# Side-chain substitutions in a nanobody designed against an archaeal 2-hydroxyacyl-CoA dehydratase

A tryptophan set in a helix, with small hydrophobic side chains and charged groups nearby, was the most distinctive residue of the site examined here. The target was a 2-hydroxyacyl-CoA dehydratase from Archaea, or possibly one domain of it, and the binder was a nanobody (VHH).

Target sequence: MAERLLPSDDPVAEQVLEWTIQRDSQDVRQLMRWLERSDGRKDRMTLLARANDLIEEIHHAMRRLDELR

Starting nanobody: ELQLVESGGGLVQAGGSLTVSCAASGRTISIYAMGWSRQAPGKERELVAVILSNGSIVNADTVKGRFTISRDNAKNTLYLQMNSLKPEDTAMYYCAAFDFSEELKVYWGQGTQVTVSG

All structures and outcomes described below were computed, and none was measured in an experiment. Residues are numbered sequentially along each chain, not by an antibody scheme.

In the starting model, the binder's CDR2 and framework residue L47 gathered around target W19, with CDR2 extending to R23 and several acidic residues. CDR3 covered target V12, A13, V16 and L17 and reached H60 and R64. Each round made one or two substitutions in the running best, initially the starting nanobody, and compared the variant with it.

## Round 1: V58I

V58I added a methylene group to a CDR2 valine that rested against target W19 and R23. The variant ranked worse and could not be placed confidently on the target. The space beside the tryptophan may have been closely matched to valine.

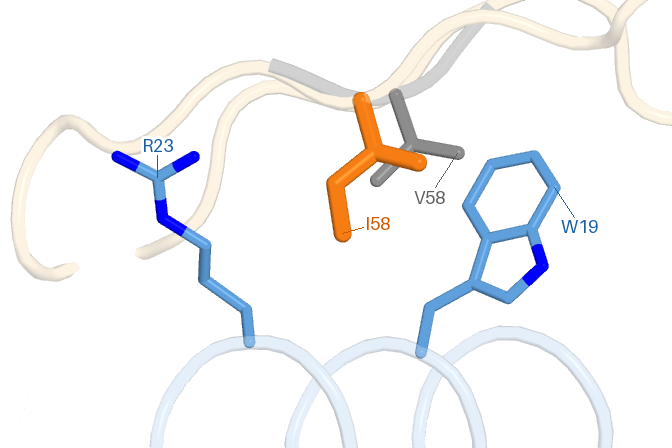
Binder substitution V58I beside target W19 and R23, with the old side chain in gray, the new one in orange and target residues in blue. Only one of the repeated predictions is pictured each time, with dashes for its possible hydrogen bonds; the text counts only contacts that most of the models share.

## Round 2: F100A+V106Y

In CDR3, F100A removed a ring that lay on target A13, V16 and L17, at a position whose backbone hydrogen-bonded to H60. V106Y enlarged a residue touching target D9. The calculation disfavored the pair and gave no reliable pose. Lost hydrophobic surface, added bulk or both could have been responsible.

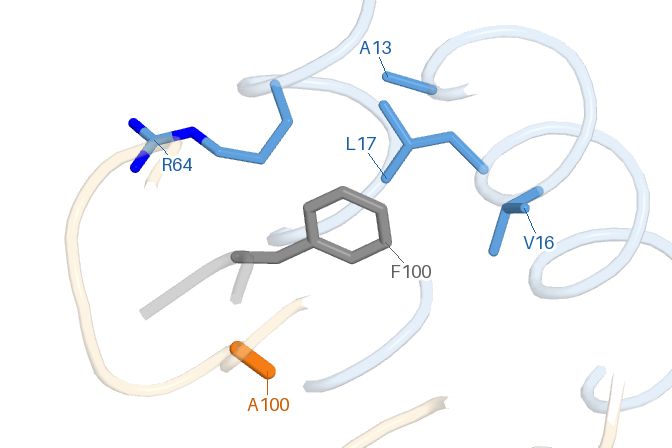
F100A laid onto the earlier design's pose, with target A13, V16, L17 and R64.

## Round 3: V106L+Y107R

V106L lengthened the CDR3 valine next to target D9, while Y107R put a positive charge at a position with no steady target contact. The result was a poorer predicted binder whose placement was uncertain, so the contacts offered no explanation.

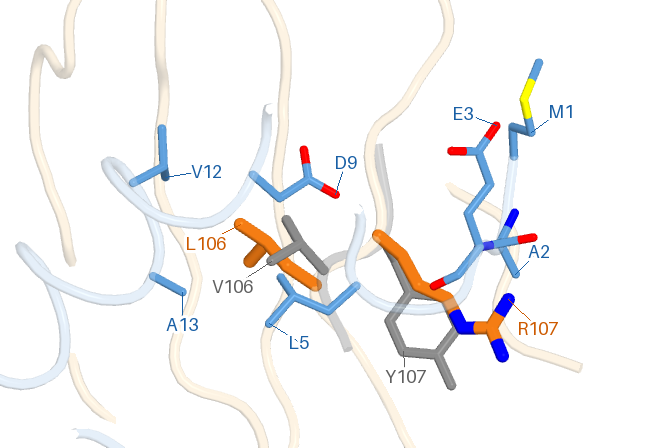
V106L+Y107R superimposed on the earlier pose, near target residues including E3, L5, D9 and V12.

## Round 4: N54D+S56H

Both substitutions fell in CDR2, where N54 hydrogen-bonded to target D24 and D27 and S56 leaned on target R23. This variant ranked worse, and no dependable complex emerged. An aspartate facing target carboxylates would plausibly be repelled, although the larger histidine may also have contributed.

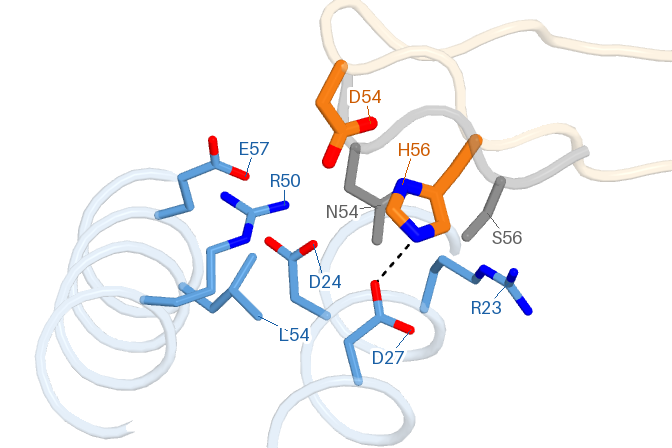
N54D+S56H with target R23, D24, D27 and E57.

## Round 5: A33T

A33T replaced a CDR1 alanine that only grazed target V16. The variant was a far better predicted binder and became the running best.

Threonine still made only marginal contact with V16, and the visible changes lay elsewhere. Binder L47 gained packing on target V16, binder N54 exchanged its hydrogen bond to target D27 for one to E57, and binder L52 left target W19 and R23. The branched threonine may have adjusted how neighboring loops sat, but its own contacts did not explain so large a gain.

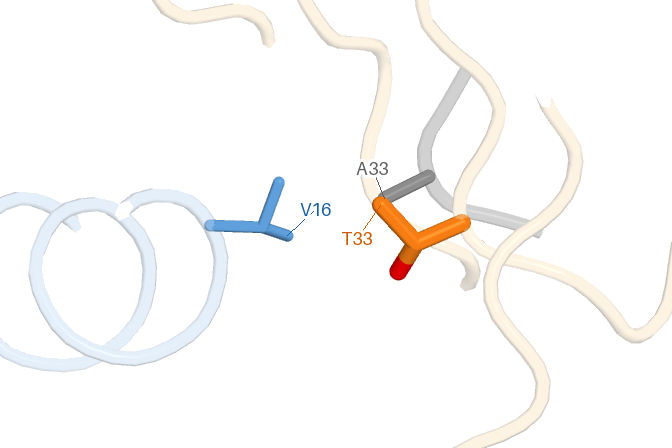
A33T beside target V16.

## Round 6: N59S+F98Y

N59S shortened a CDR2 residue that brushed target W19, and F98Y added a hydroxyl to the CDR3 ring covering target V12, A13 and V16. The ranking was essentially unchanged, and neither substitution was carried forward.

Y98 stayed on target A13 and V16 and hydrogen-bonded to D10. Gains elsewhere, such as binder V50 meeting target V16, came with losses, including a salt bridge from binder E103 to target R4. These changes may have roughly cancelled.

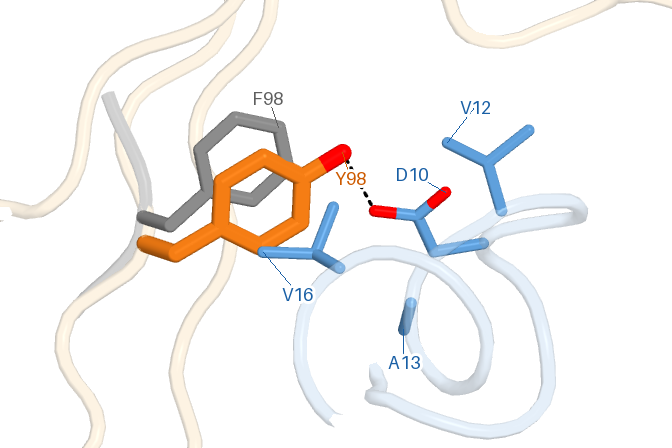
F98Y with target D10, V12, A13 and V16.

## Round 7: L52Q

In the running best, L52 of CDR2 sat against target T20, and L52Q exchanged its hydrocarbon tip for an amide. The calculation strongly disfavored the change and produced no trustworthy pose. Burying an amide is costly without hydrogen-bond partners, which suggested that this position needed a nonpolar side chain.

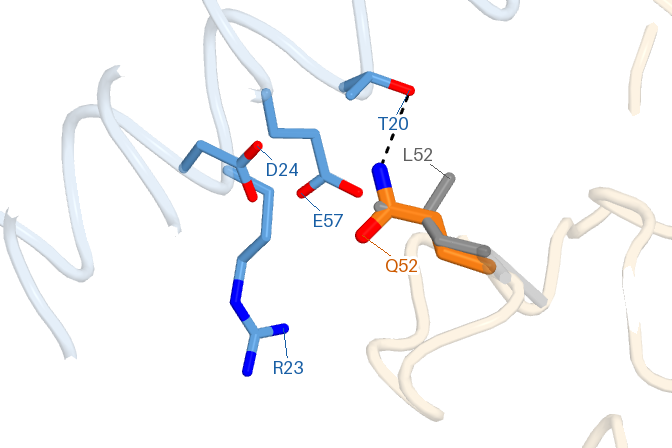
L52Q with target T20, R23, D24 and E57.

## Round 8: F98L

F98L put a smaller, aliphatic side chain in place of the CDR3 ring on target V12, A13 and V16. It ranked far worse, leaving the binding geometry unresolved. Hydrophobicity alone appeared insufficient, perhaps because a broad, flat ring spans these small helical residues better than leucine can.

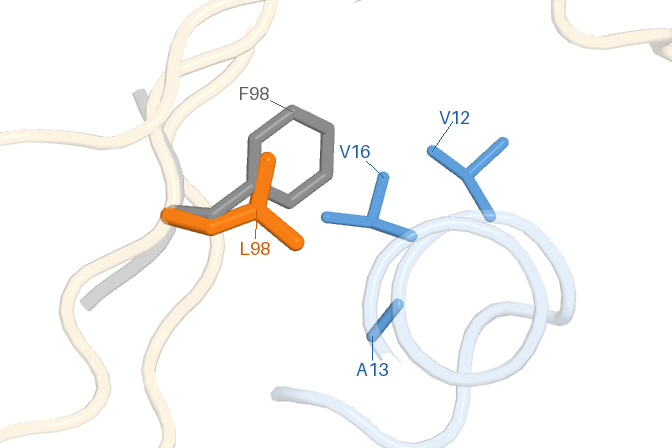
F98L facing target V12, A13 and V16.

## Round 9: I29S+F98I

I29S altered a CDR1 residue with no lasting target contact, and F98I removed the ring from target V12, A13 and V16. The outcome was a much poorer predicted binder with no convincing pose. Loss of the ring was the likely cause, given round 8, though an effect of serine on the shape of CDR1 could not be excluded.

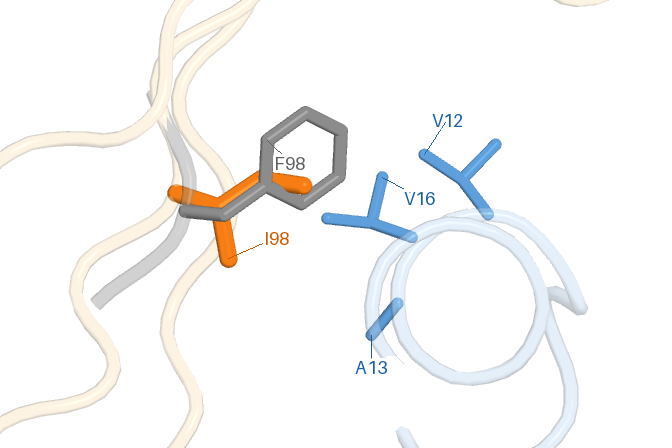
F98I facing target V12, A13 and V16.

## Round 10: L52S+V106Y

L52S made the CDR2 residue on target T20 small and polar, while V106Y enlarged the CDR3 valine, which now rested on target L5. Together they ranked far worse, and the model could not settle the nanobody on the site. Either lost packing at position 52 or crowding at position 106 would have agreed with earlier rounds.

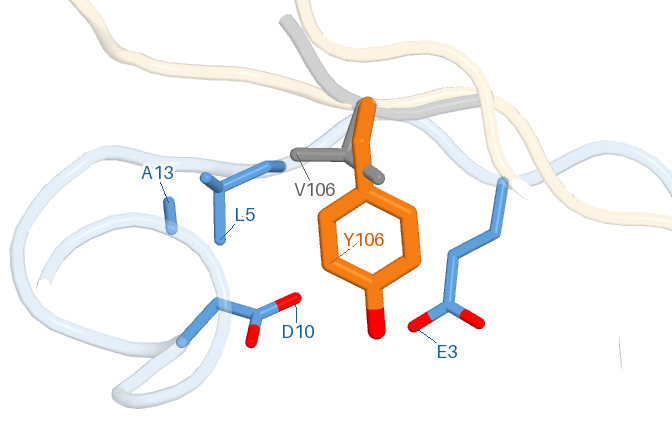
V106Y laid onto the earlier pose, with target E3, L5, D10 and A13.

## Round 11: L52H+N54D

Within CDR2, L52H replaced the leucine against target T20, and N54D charged the residue hydrogen-bonded to target D24 and E57. The pair was strongly disfavored by the calculation, with no reliable placement. Both substitutions repeated suspected liabilities: a polar group at a packing position and a carboxylate beside acidic target residues.

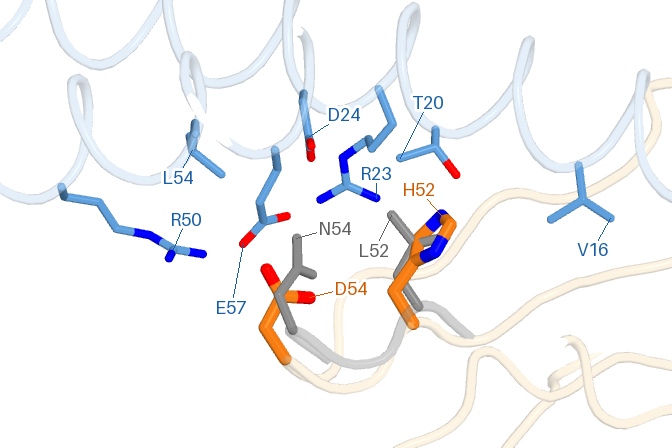
L52H+N54D superimposed on the earlier pose, with target T20, R23, D24 and E57.

## Round 12: V58A+L104H

V58A trimmed the CDR2 valine on target W19 and R23, and L104H replaced a CDR3 leucine lying along target R64, E67 and L68. This variant ranked far worse.

A58 kept its contact with W19 but no longer reached R23. H104 stayed on R64 and hydrogen-bonded to E67, but lost L68. Hydrogen bonds from binder N54 to target D24 and from the binder's F100 backbone to target H60 also disappeared. The new polar contact apparently did not repay these losses, which could not be assigned to either substitution alone.

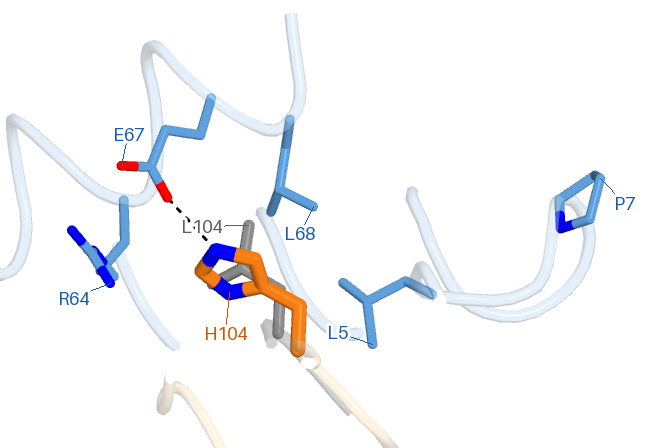
L104H among target L5, P7, R64, E67 and L68.

## Round 13: S53I+N54S

S53I changed a CDR2 serine that had no steady target contact in the running best, and N54S shortened its neighbor, which hydrogen-bonded to target D24 and E57. The variant ranked about the same and was not retained.

Neither new residue engaged the target consistently. Binder L52 gained contact with target R23 and binder L104 with target L5, whereas binder F98 lost target A13. The asparagine's hydrogen bonds therefore seemed dispensable, or at least replaceable by contacts elsewhere.

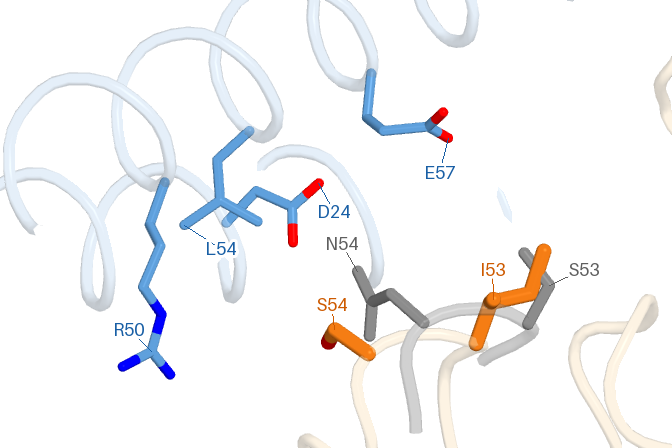
S53I+N54S with target D24, R50, L54 and E57.

## Round 14: F100L

F100L replaced the CDR3 ring that contacted target A13, V16, L17 and R64. The leucine variant was a poorer predicted binder. It preserved packing on V16 and L17 and the backbone hydrogen bond to target H60, but lost A13 and R64. In this arrangement of the loop, leucine probably covered less of the site without finding compensating contacts.

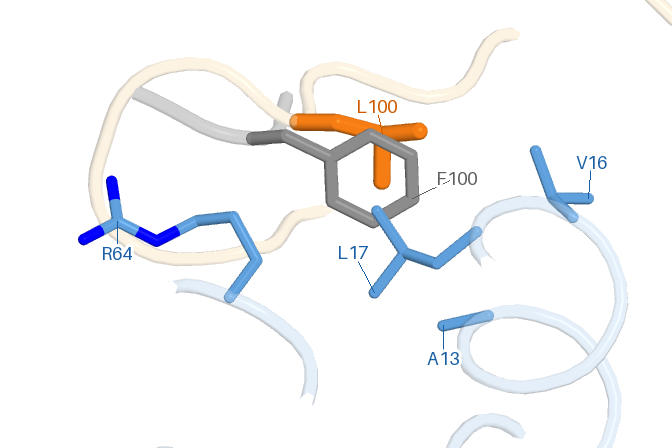
F100L with target A13, V16, L17 and R64.

## Round 15: N54S+I57T

N54S again removed the CDR2 amide bonded to target D24 and E57. It was paired with I57T, at a residue whose backbone hydrogen-bonded to target R23. The calculation favored this combination, which joined A33T in the running best.

S54 only skimmed target D27 and L54, and T57 kept the backbone bond. Binder S53 gained a hydrogen bond to target E57, and binder L52 and R45 gained packing on target R23 and V12, respectively. Some CDR3 contacts with target A13 and V16 were lost. CDR2 may have seated more comfortably, but because N54S had been neutral alongside S53I, the gain could not be credited to serine alone.

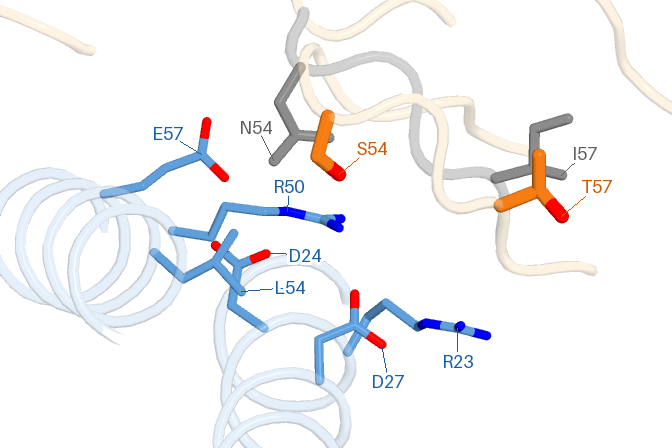
N54S+I57T with target R23, D24, D27, L54 and E57.

## Round 16: F100I+E102V

F100I replaced a CDR3 ring that by now lay against target L17, T20, E57, H60, A61 and R64. E102V removed a negative charge from a residue that bonded to target R64 through its backbone. The variant ranked better, and both substitutions were carried forward.

I100 packed against target L17, H60 and A61, and both new residues kept their backbone hydrogen bonds to R64. An aromatic ring was thus not essential at position 100. The two β-branched side chains may have helped to hold the loop's backbone in place, although their separate contributions were unknown.

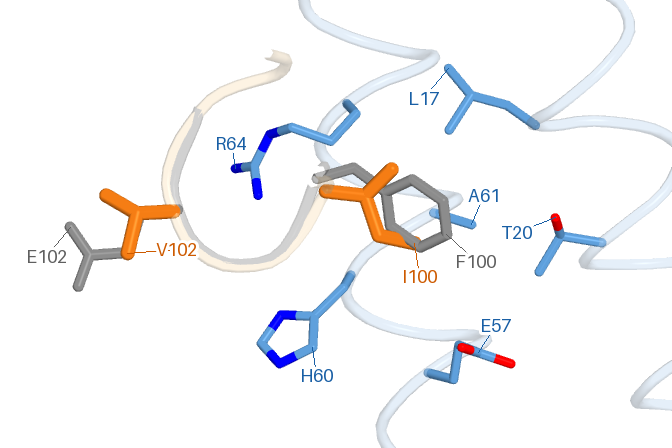
F100I+E102V with target L17, T20, E57, H60, A61 and R64.

## Round 17: V106H

V106H introduced an imidazole where the CDR3 valine met target L5. The substitution was disfavored by the calculation. Histidine made only glancing contacts with target R4, L5, L6 and A13, and binder F98 lost its packing on target V12. A compact nonpolar residue seemed to fit best here, consistent with the poorer rankings of the pairs containing V106L or V106Y.

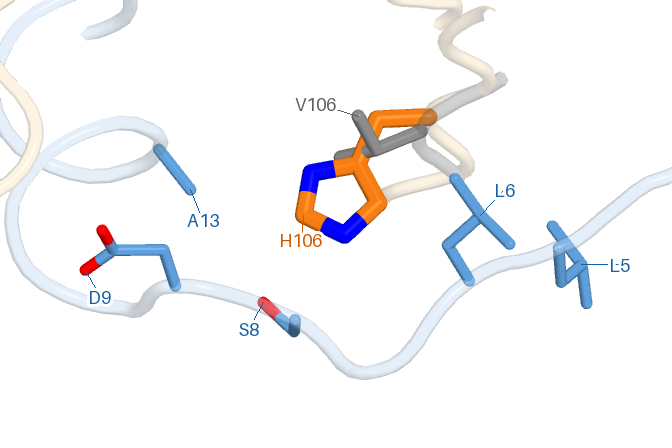
V106H near target L5, L6, S8, D9 and A13.

## Round 18: S56R+N59S

In CDR2, S56R replaced a serine that touched target R23 and hydrogen-bonded to D27, while N59S shortened the residue at the edge of target W19. The result was a far poorer predicted binder.

R56 formed a salt bridge with target D27 but brought its positive charge close to target R23, and the backbone bond from binder T57 to R23 was lost. S59 still only brushed W19. Since N59S had been part of a neutral pair in round 6, arginine was the likelier cause, its salt bridge apparently outweighed by the disturbance at R23.

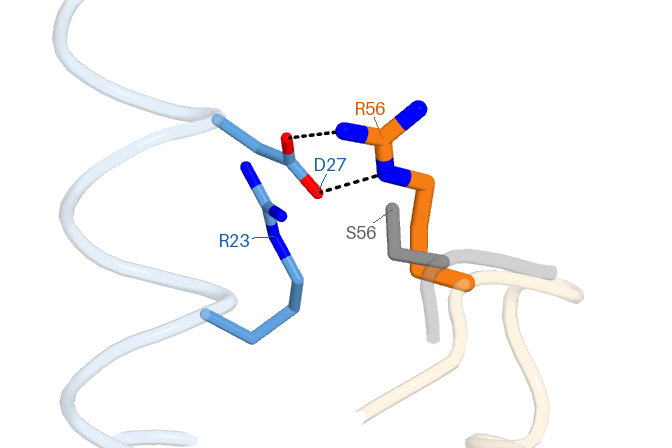
S56R beside target R23 and D27.

## Round 19: V58F

V58F placed an aromatic ring at the CDR2 position against target W19 and R23. It ranked far worse and yielded no credible pose. Crowding was the probable reason. With isoleucine also disfavored, and alanine disfavored within a pair, the space appeared to be sized for valine.

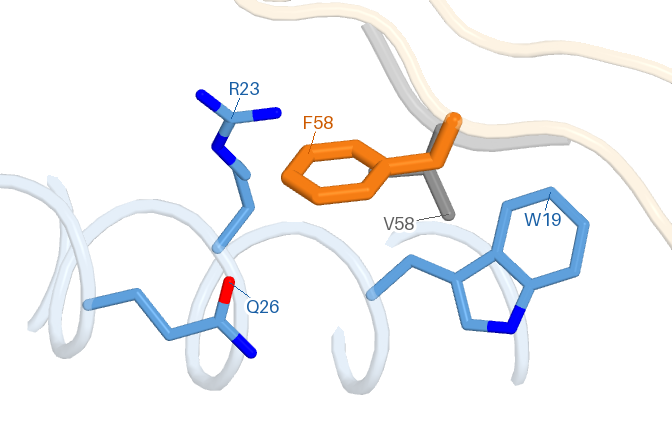
V58F laid onto the earlier pose, with target W19, R23 and Q26.

## The resulting design

The best design of the series carried A33T+N54S+I57T+F100I+E102V. It ranked far better than the starting nanobody, and its interface was predicted with confidence.

Final sequence: ELQLVESGGGLVQAGGSLTVSCAASGRTISIYTMGWSRQAPGKERELVAVILSSGSTVNADTVKGRFTISRDNAKNTLYLQMNSLKPEDTAMYYCAAFDISVELKVYWGQGTQVTVSG

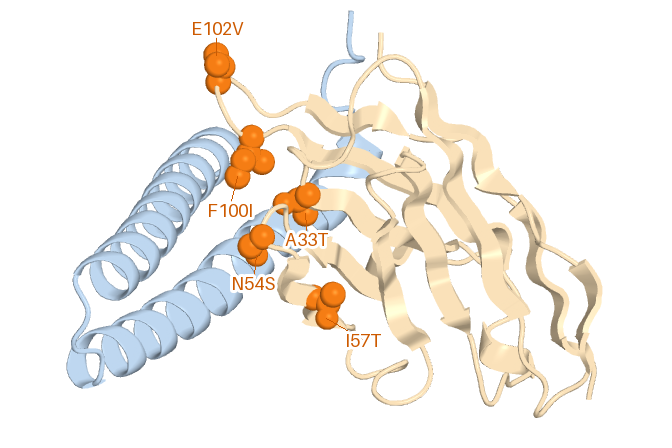
The whole final complex, with the target in pale blue, the binder in pale orange and side chains that differ from the start as orange spheres.

## What the predictions favored at this site

The predictions favored closely fitted nonpolar side chains along the target helix bearing W19. Binder L47, V50, V58 and A60 surrounded the tryptophan, binder L52 covered target T20 and R23, and binder F98 covered target V12 and V16. The preferred residues were valine at position 58, leucine at 52 and an aromatic at 98, where tyrosine was tolerated within a pair. Binder L104, V106 and W108 extended the packing to target L68, L5 and V12, respectively. Threonine at binder position 33 gave the largest predicted gain despite little direct contact.

Many polar contacts ran through the binder's backbone, from T57 to target R23 and from residues 100 to 102 to target H60 and R64. The calculation favored S54 together with T57, and I100 together with V102. Serines at binder positions 53 and 56 supplied small, neutral hydrogen-bond partners for target E57 and D27.

The predictions argued against enlarging binder positions 58 or 106, making 52 polar, removing the ring at 98, or placing leucine at 100. On evidence from paired substitutions only, they also disfavored alanine at 58 or 100, histidine at 56 or 104, aspartate at 54 and arginine at 56. Where target R23 lay among acidic residues, small uncharged side chains appeared to suit the binder better than a charge of either sign.